How does a helix get a grip on a surface where hydrophobic side chains lie among lysines and exposed backbone? That is the problem posed by this site, built mostly of strands and loops, on a PPC domain-containing protein from the Parcubacteria group.

The target sequence: MKLILKEGKKYVLRCERGEEVIEELKKFCQAKHIGTAFFSAIGAASEVELAHYDVDKKRYSNKIIRQKIEIDSLAGNIALLDGKLIVHAHGVFSDFSMQAQAGHVNRLIVAATCEIFLEFQKVKIFRQPDKETGLNLMK

The starting design is an 83-residue minibinder that meets the target through its second helix: GKEEMDKFEKKLKEIKKELKKVIASNDLSDKTELEFYVLLSQLSTLINKMEESEYRNTKFVKKLIKEAKEARKIVKKELKKFQ

Computed backbone of the complex, before any changes:
Amino acid sequence: MKLILKEGKKYVLRCERGEEVIEELKKFCQAKHIGTAFFSAIGAASEVELAHYDVDKKRYSNKIIRQKIEIDSLAGNIALLDGKLIVHAHGVFSDFSMQAQAGHVNRLIVAATCEIFLEFQKVKIFRQPDKETGLNLMK
Amino acid sequence: GKEEMDKFEKKLKEIKKELKKVIASNDLSDKTELEFYVLLSQLSTLINKMEESEYRNTKFVKKLIKEAKEARKIVKKELKKFQ
Repeated sequence: MKLILKEGKKYVLRCERGEEVIEELKKFCQAKHIGTAFFSAIGAASEVELAHYDVDKKRYSNKIIRQKIEIDSLAGNIALLDGKLIVHAHGVFSDFSMQAQAGHVNRLIVAATCEIFLEFQKVKIFRQPDKETGLNLMK
Repeated sequence: GKEEMDKFEKKLKEIKKELKKVIASNDLSDKTELEFYVLLSQLSTLINKMEESEYRNTKFVKKLIKEAKEARKIVKKELKKFQ
């Protein structure tokens, strides 16, 4: 992942072809000692793993799309869960027919570029397991 | 039961050992600040798990909750040095 710009608490980053966006963001934040941030991105991907959480059944359903797709929207945040950095991302991805699919993003492989704006905070936000939802919520 | 309570105690010991190590480093780097936040996050998760456990009202777990909350206060105090 390439550092394009740093200004104060803001980074402009670019993932390159073949890089996995979630892992690259985690590695970047680890290297910069960032524990709380938010980001958005656009670009092009060759693979995405989407998930949808059914809060009533407390179960994910997953879908993998392996084709050339646009990253029309990727938004997320970074927080600590039990001492580990968690990248929480949702996105919208479109195919050659411009039909879109959306959801929680577990994995995103860059086809050409992924252009990321990230802003971090000094104060750290924590996630905790929540029994009511079965999710790790910001607390 | 007994295995879960032993896991709570073991985790708390590991966290407290790491806390002593980080305090002993005595530096104000961004890396050390994050290490304190990692410990704070681990303590908060451990306290939550113990307070939601079916064993939360046992003398043993109540003692562990108290110790974990004291450790959390120490971490918060150390973090004030970075503000």

All structures and binding effects here are computed estimates that would need confirming in the lab. Each candidate mutates the working design, meaning the best binder so far, and is compared with it.

The first candidate is D30F, which replaces an aspartate resting against target H33. The model suggests that it leaves affinity lower than before. No reliable bound structure emerges, so the cause is unclear, and the aspartate stays.

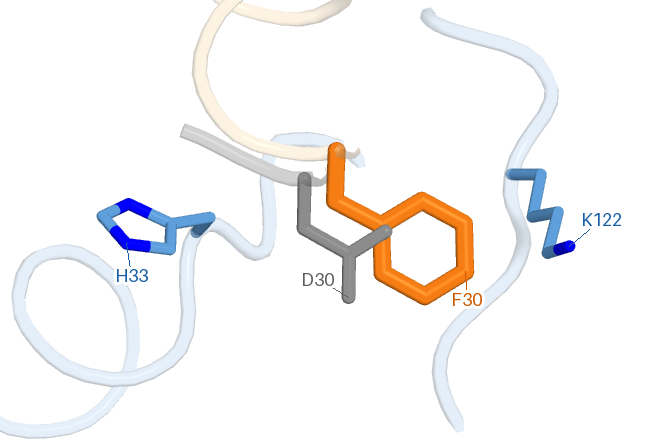
D30F beside target H33 and K122, with the old side chain in gray, the new one in orange and target residues in blue. The close-ups each come from a single predicted structure, whose polar contacts are dashed; the discussion ignores those that don't recur across predictions.

E33M replaces a glutamate that forms a salt bridge with target K122. With this mutation, the binder is expected to bind about equally well. Methionine lies against the same lysine, which may compensate for the missing charge pair. Elsewhere, binder Q42 meets target G83, and binder T45 loses its hydrogen bond to target Q128. The mutation is not kept.

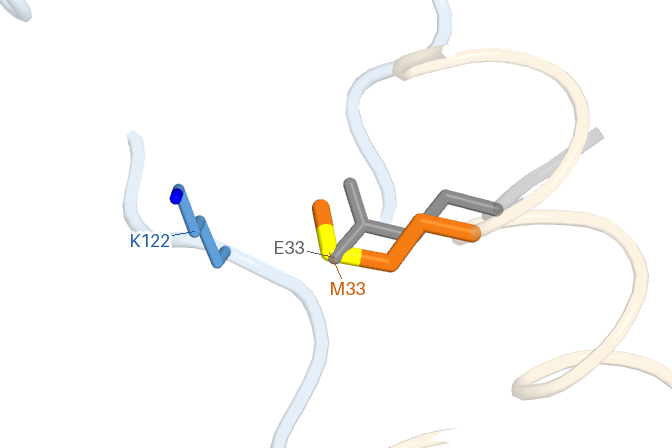
E33M beside target K122.

L34F puts an aromatic ring in place of a leucine that touches target H33. The mutant should, by prediction, bind far more avidly than the working design. Phenylalanine keeps that contact and also reaches target L80 and L85, probably covering a hydrophobic patch that leucine cannot span. L34F is carried forward.

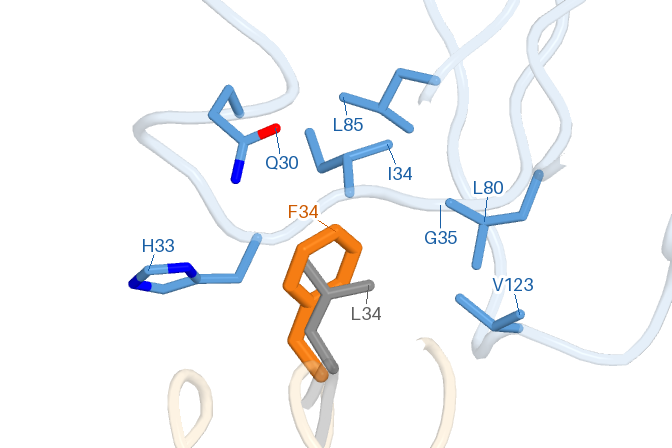
L34F among target Q30, H33, I34, G35, L80, L85 and V123.

L40Y/S41N changes two neighbors of target F126. The serine also touches target L80 and hydrogen-bonds to the backbone of target D82 and G83. The pair is predicted to hurt binding badly. Both new residues still meet target F126, and asparagine keeps the backbone bonds, but it trades target L80 for D82, while the bond from binder T45 to target Q128 disappears. Crowding at position 41 is plausible, though neither mutation is tested alone. Both are dropped.

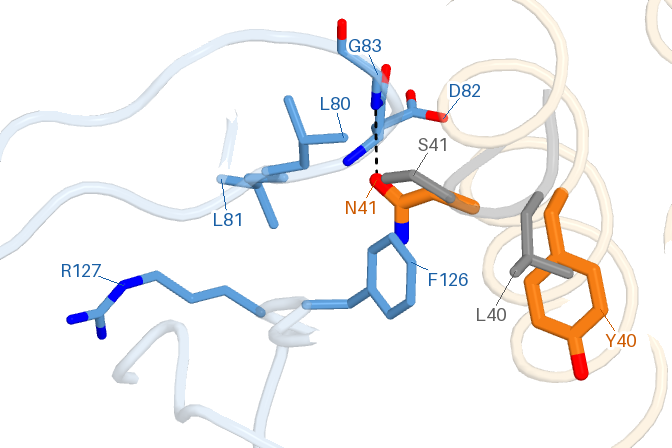
L40Y/S41N near target L80, D82, G83 and F126.

K31M removes the charge from a lysine lying against target H33. In this variant, the modelled interaction is essentially preserved. Methionine touches the same histidine, suggesting that a long, flexible chain suffices, and binder F34 adds a contact with target V123. The working design keeps its lysine.

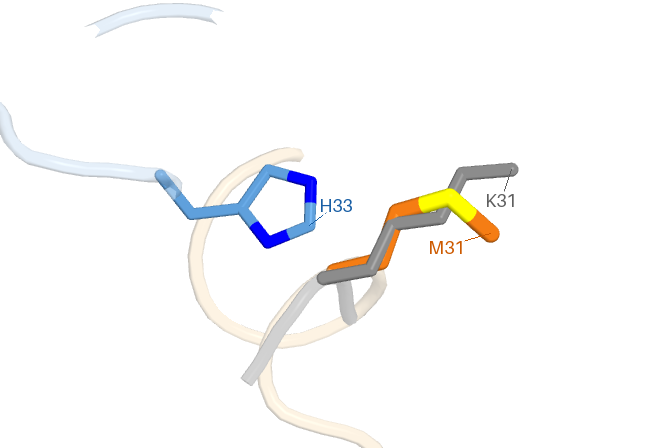
K31M beside target H33.

S41I puts a branched hydrocarbon where serine bonds to the backbone of target D82 and G83. The variant is predicted to be by far the weaker binder, and it cannot be placed on the target with confidence. Isoleucine is bulkier and has no hydroxyl, and either difference could be responsible.

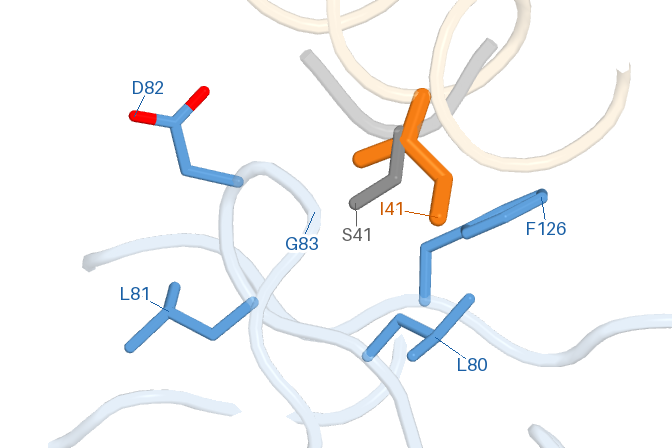
S41I near target L80, L81, D82, G83 and F126.

E33Y replaces the glutamate that, in the current working design, leans against target K122. The model suggests that affinity falls. Tyrosine keeps the contact and hydrogen-bonds to that lysine's backbone, while binder D30 gains a salt bridge to the lysine and binder Y37 reaches target G35 and T36. However, the backbone of binder F82 loses its hydrogen bond to target K122. That loss may matter, but the contacts alone do not explain the result.

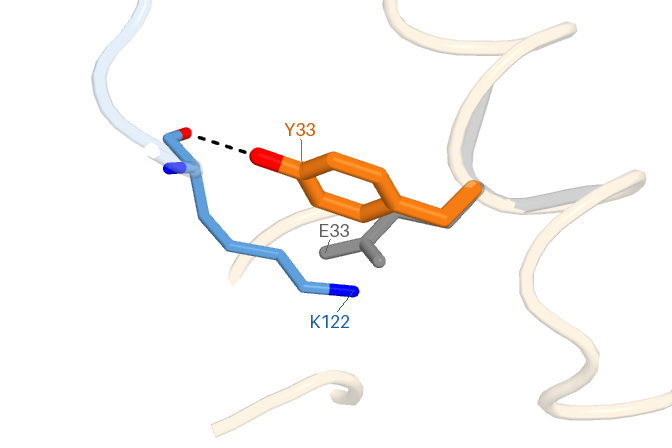
E33Y beside target K122.

F34L/F36Y restores leucine where phenylalanine spans target H33, L80 and L85, and adds a hydroxyl to binder F36, which has no stable partner on the target. With these mutations, the binder is expected to bind much worse. Leucine retains only target H33, which binder D30 now also touches, and the tyrosine stays unengaged. Given the earlier comparison at position 34, losing that ring is the likely cause.

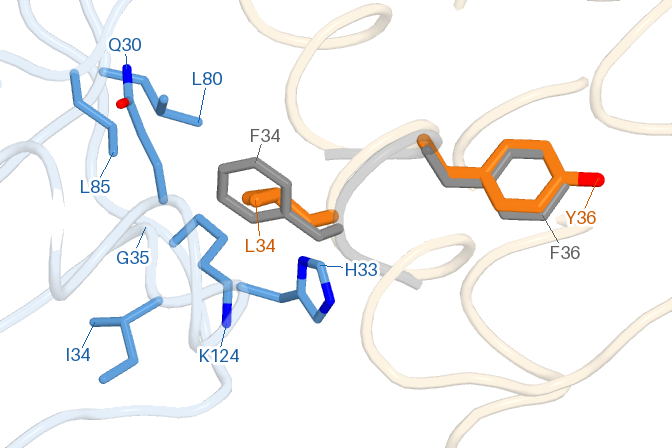
F34L/F36Y with target residues including H33, L80, L85 and K124.

E33T shortens the side chain next to target K122. This mutant is predicted to bind less avidly than the working design. Threonine seems too short to hold any target contact. As with tyrosine, the bond between the binder's F82 backbone and target K122 is lost, hinting at a shared cause.

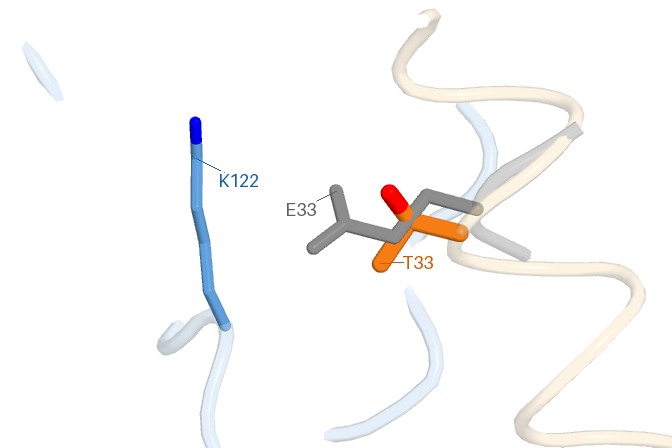
E33T beside target K122.

F34N exchanges the ring that contacts target H33, L80 and L85 for a small amide. The change is computed to hurt binding severely. No dependable complex is found, but a short polar group would presumably do a poor job of covering the target's leucines.

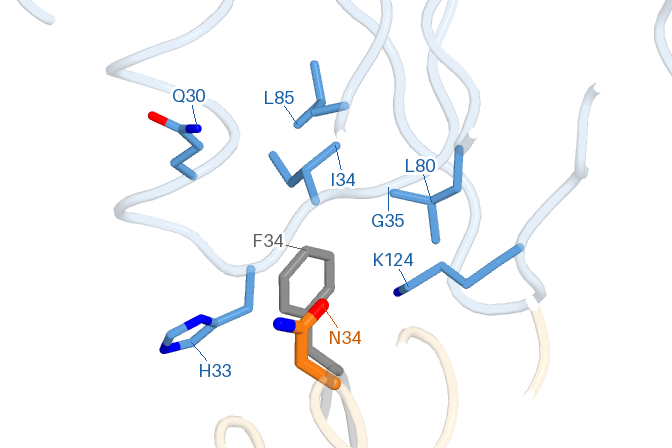
F34N with target residues including H33, L80, L85 and K124.

F34N/T45S combines that same exchange with the trimming of a threonine that touches target D82 and hydrogen-bonds to target Q128. In this variant, the predicted interaction is greatly weakened, and the bound arrangement is again uncertain. F34N alone does similar damage, so little can be learned about T45S.

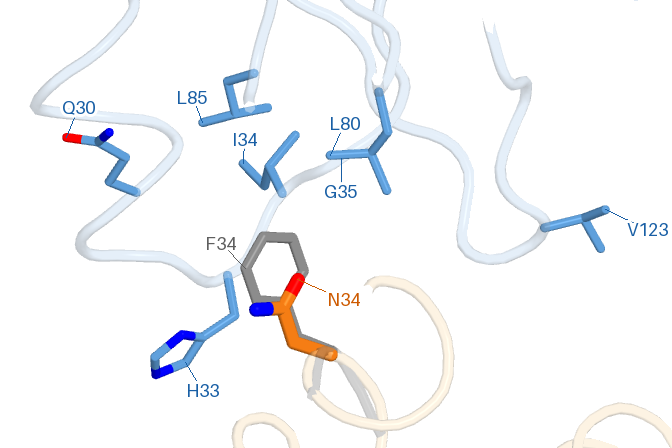
F34N, from the F34N/T45S candidate, near target H33, L80, L85 and V123.

S41K introduces a long, positively charged chain where serine nestles against target L80, F126 and the backbone of D82 and G83. The variant is modelled as a much weaker binder, with no convincing placement on the target. Lysine probably needs more room than this spot offers.

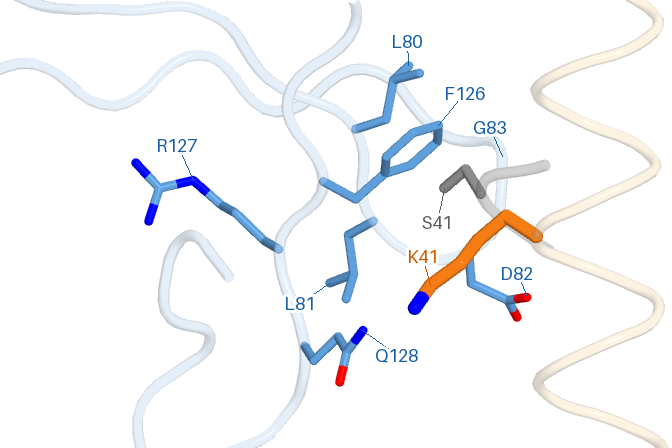
S41K near target L80, D82, G83, F126 and Q128.

S41F tries an aromatic ring in place of the same backbone-bonding serine, next to target F126. The model suggests that affinity ends up far lower. There is no trustworthy structure to inspect, but phenylalanine, like isoleucine, adds bulk and cannot replace the hydroxyl's bonds, which likely accounts for the loss.

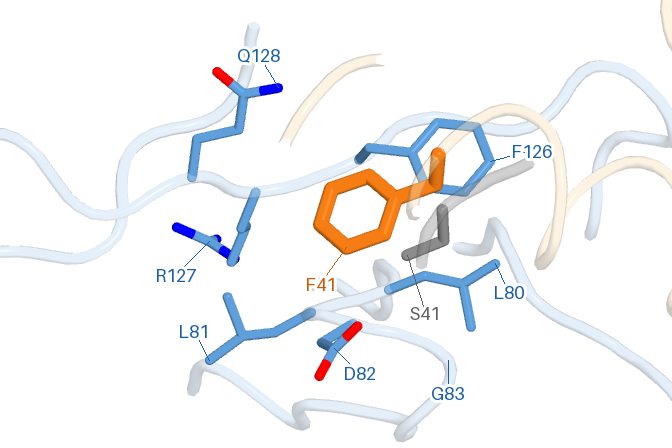
S41F near target L80, D82, G83, F126 and Q128.

Q83D adds a negative charge at the binder's C-terminal residue, which makes no lasting contact with the target. The binder is expected to bind about as well as before. Aspartate finds no steady partner either, so the working design still carries only L34F.

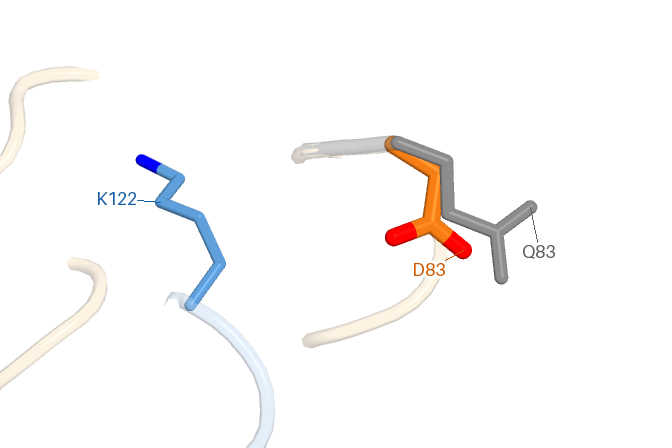
Q83D with target K122.

S44M lengthens a serine that only grazes target F126 and Q128. The mutant is predicted to bind more avidly than the working design. Methionine settles against target F126, and binder F34 picks up target V123. The likely benefit is a flexible, nonpolar chain covering aromatic surface that serine leaves open. S44M joins the working design.

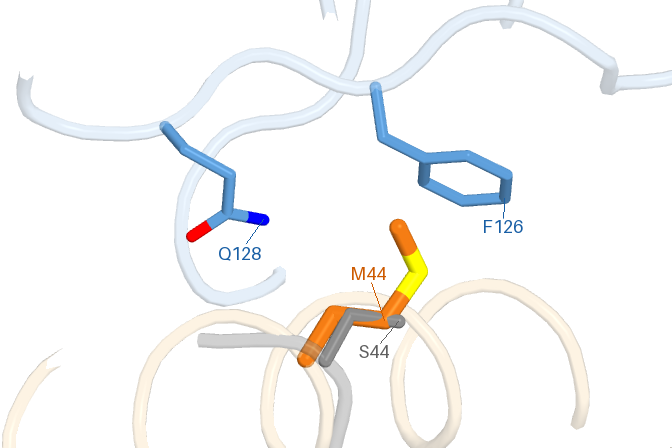
S44M beside target F126 and Q128.

S41D places a carboxylate where serine touches target L80 and F126 and bonds to the neighboring target backbone. The change is predicted to hurt binding. Aspartate keeps the backbone bonds but, like asparagine, shifts from target L80 to D82. Binder L40 loses target F126, and binder Q42 and T45 lose interactions with target D82, despite gains at binder E33 and F34. Even a modest increase in size seems disruptive, and the target's aspartate may repel the new charge. Serine stays.

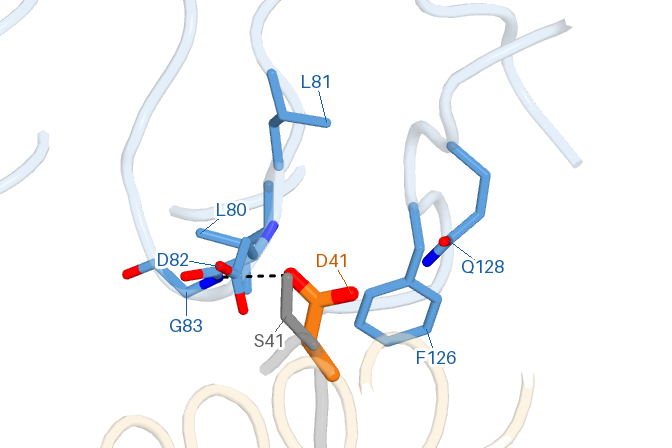
S41D near target L80, D82, G83, F126 and Q128.

Q83E makes an acid of the terminal glutamine, which now just brushes target K122. In this variant, the computed interaction is roughly preserved. Glutamate forms no stable contact, perhaps because the chain end is too mobile to hold a salt bridge, and it is not adopted.

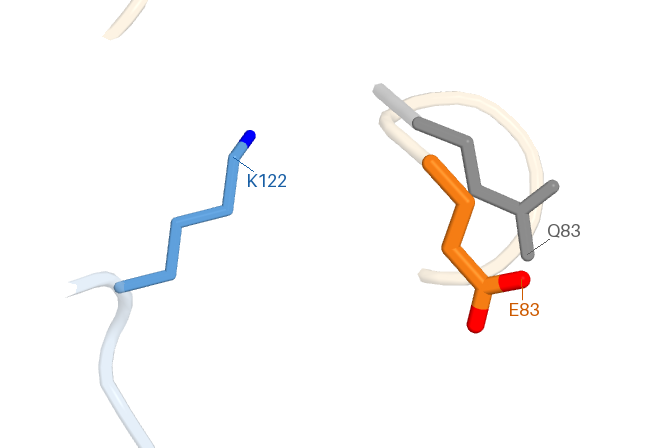
Q83E with target K122.

M44W enlarges the side chain resting on target F126. The variant is predicted to be neither appreciably stronger nor weaker. Tryptophan touches target F126, Q128 and K139, and binder N48 gains a hydrogen bond to target Q128, but binder T45 loses its bond to the backbone of target D82. These changes may cancel, or covering the target's ring may be all this position needs to do. Methionine stays.

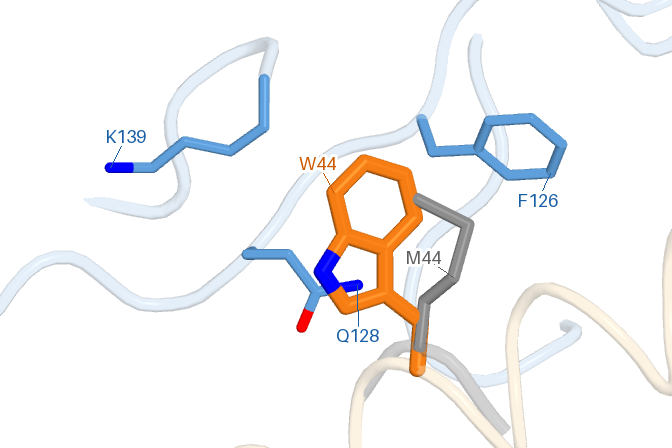
M44W beside target F126, Q128 and K139.

Y37D/N48Y replaces a tyrosine now lying against target V123 and an asparagine that skims target Q128 and P129. The model suggests that the pair leaves affinity higher than before. Aspartate contacts target K124 and F126, forming a salt bridge with the lysine, and the new tyrosine rests on target P129. Binder E33 also pairs with target K124, while binder F34 trades target V123 for Q30 and I34. Binder S41 loses target L80, and binder T45 its bond to target Q128. Better charge matching and ring-on-proline packing could both contribute, but their effects cannot be separated. Both mutations are kept.

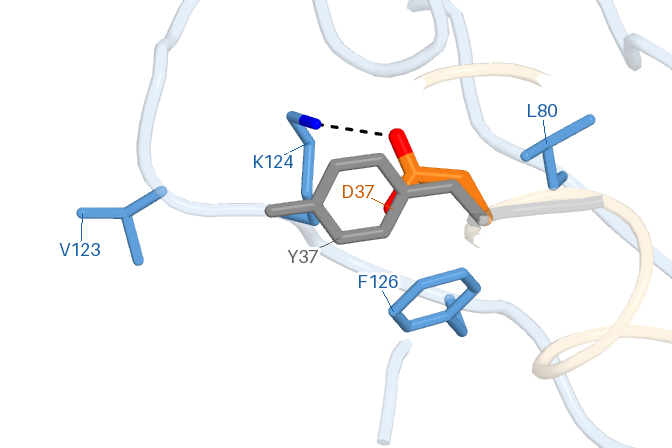
Y37D, from the Y37D/N48Y candidate, near target L80, V123, K124 and F126.

The best design overall carries L34F/Y37D/S44M/N48Y. Its interface is modelled with confidence, and it is predicted to bind far better than the starting design.

Its sequence: GKEEMDKFEKKLKEIKKELKKVIASNDLSDKTEFEFDVLLSQLMTLIYKMEESEYRNTKFVKKLIKEAKEARKIVKKELKKFQ

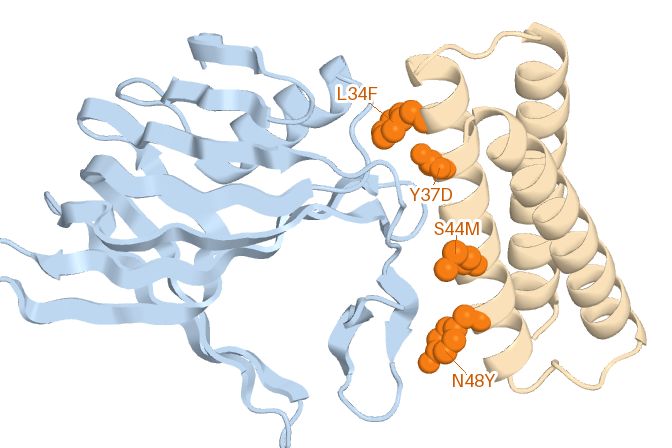
The whole final complex, with the target in pale blue, the binder in pale orange and side chains that differ from the start as orange spheres.

For this target, the predictions favor a helix that alternates hydrophobic reach with a close polar fit. The clearest preferences are phenylalanine at binder position 34, covering the patch around target H33 and L85, and a small serine at 41, bonding to the backbone of target D82 and G83. Binder position 44 benefits from a sizeable nonpolar side chain on target F126, with methionine doing as well as tryptophan. Aspartate at binder position 37, facing target K124, and tyrosine at 48, on target P129, are favored as a pair. Glutamate at binder position 33 suits the target's lysines, although methionine is tolerated in the starting design.

On the binder, the predictions argue against leucine or asparagine at 34, side chains larger than serine at 41, tyrosine or threonine at 33, and phenylalanine at 30. Extra negative charge at the C-terminus is expected to buy little.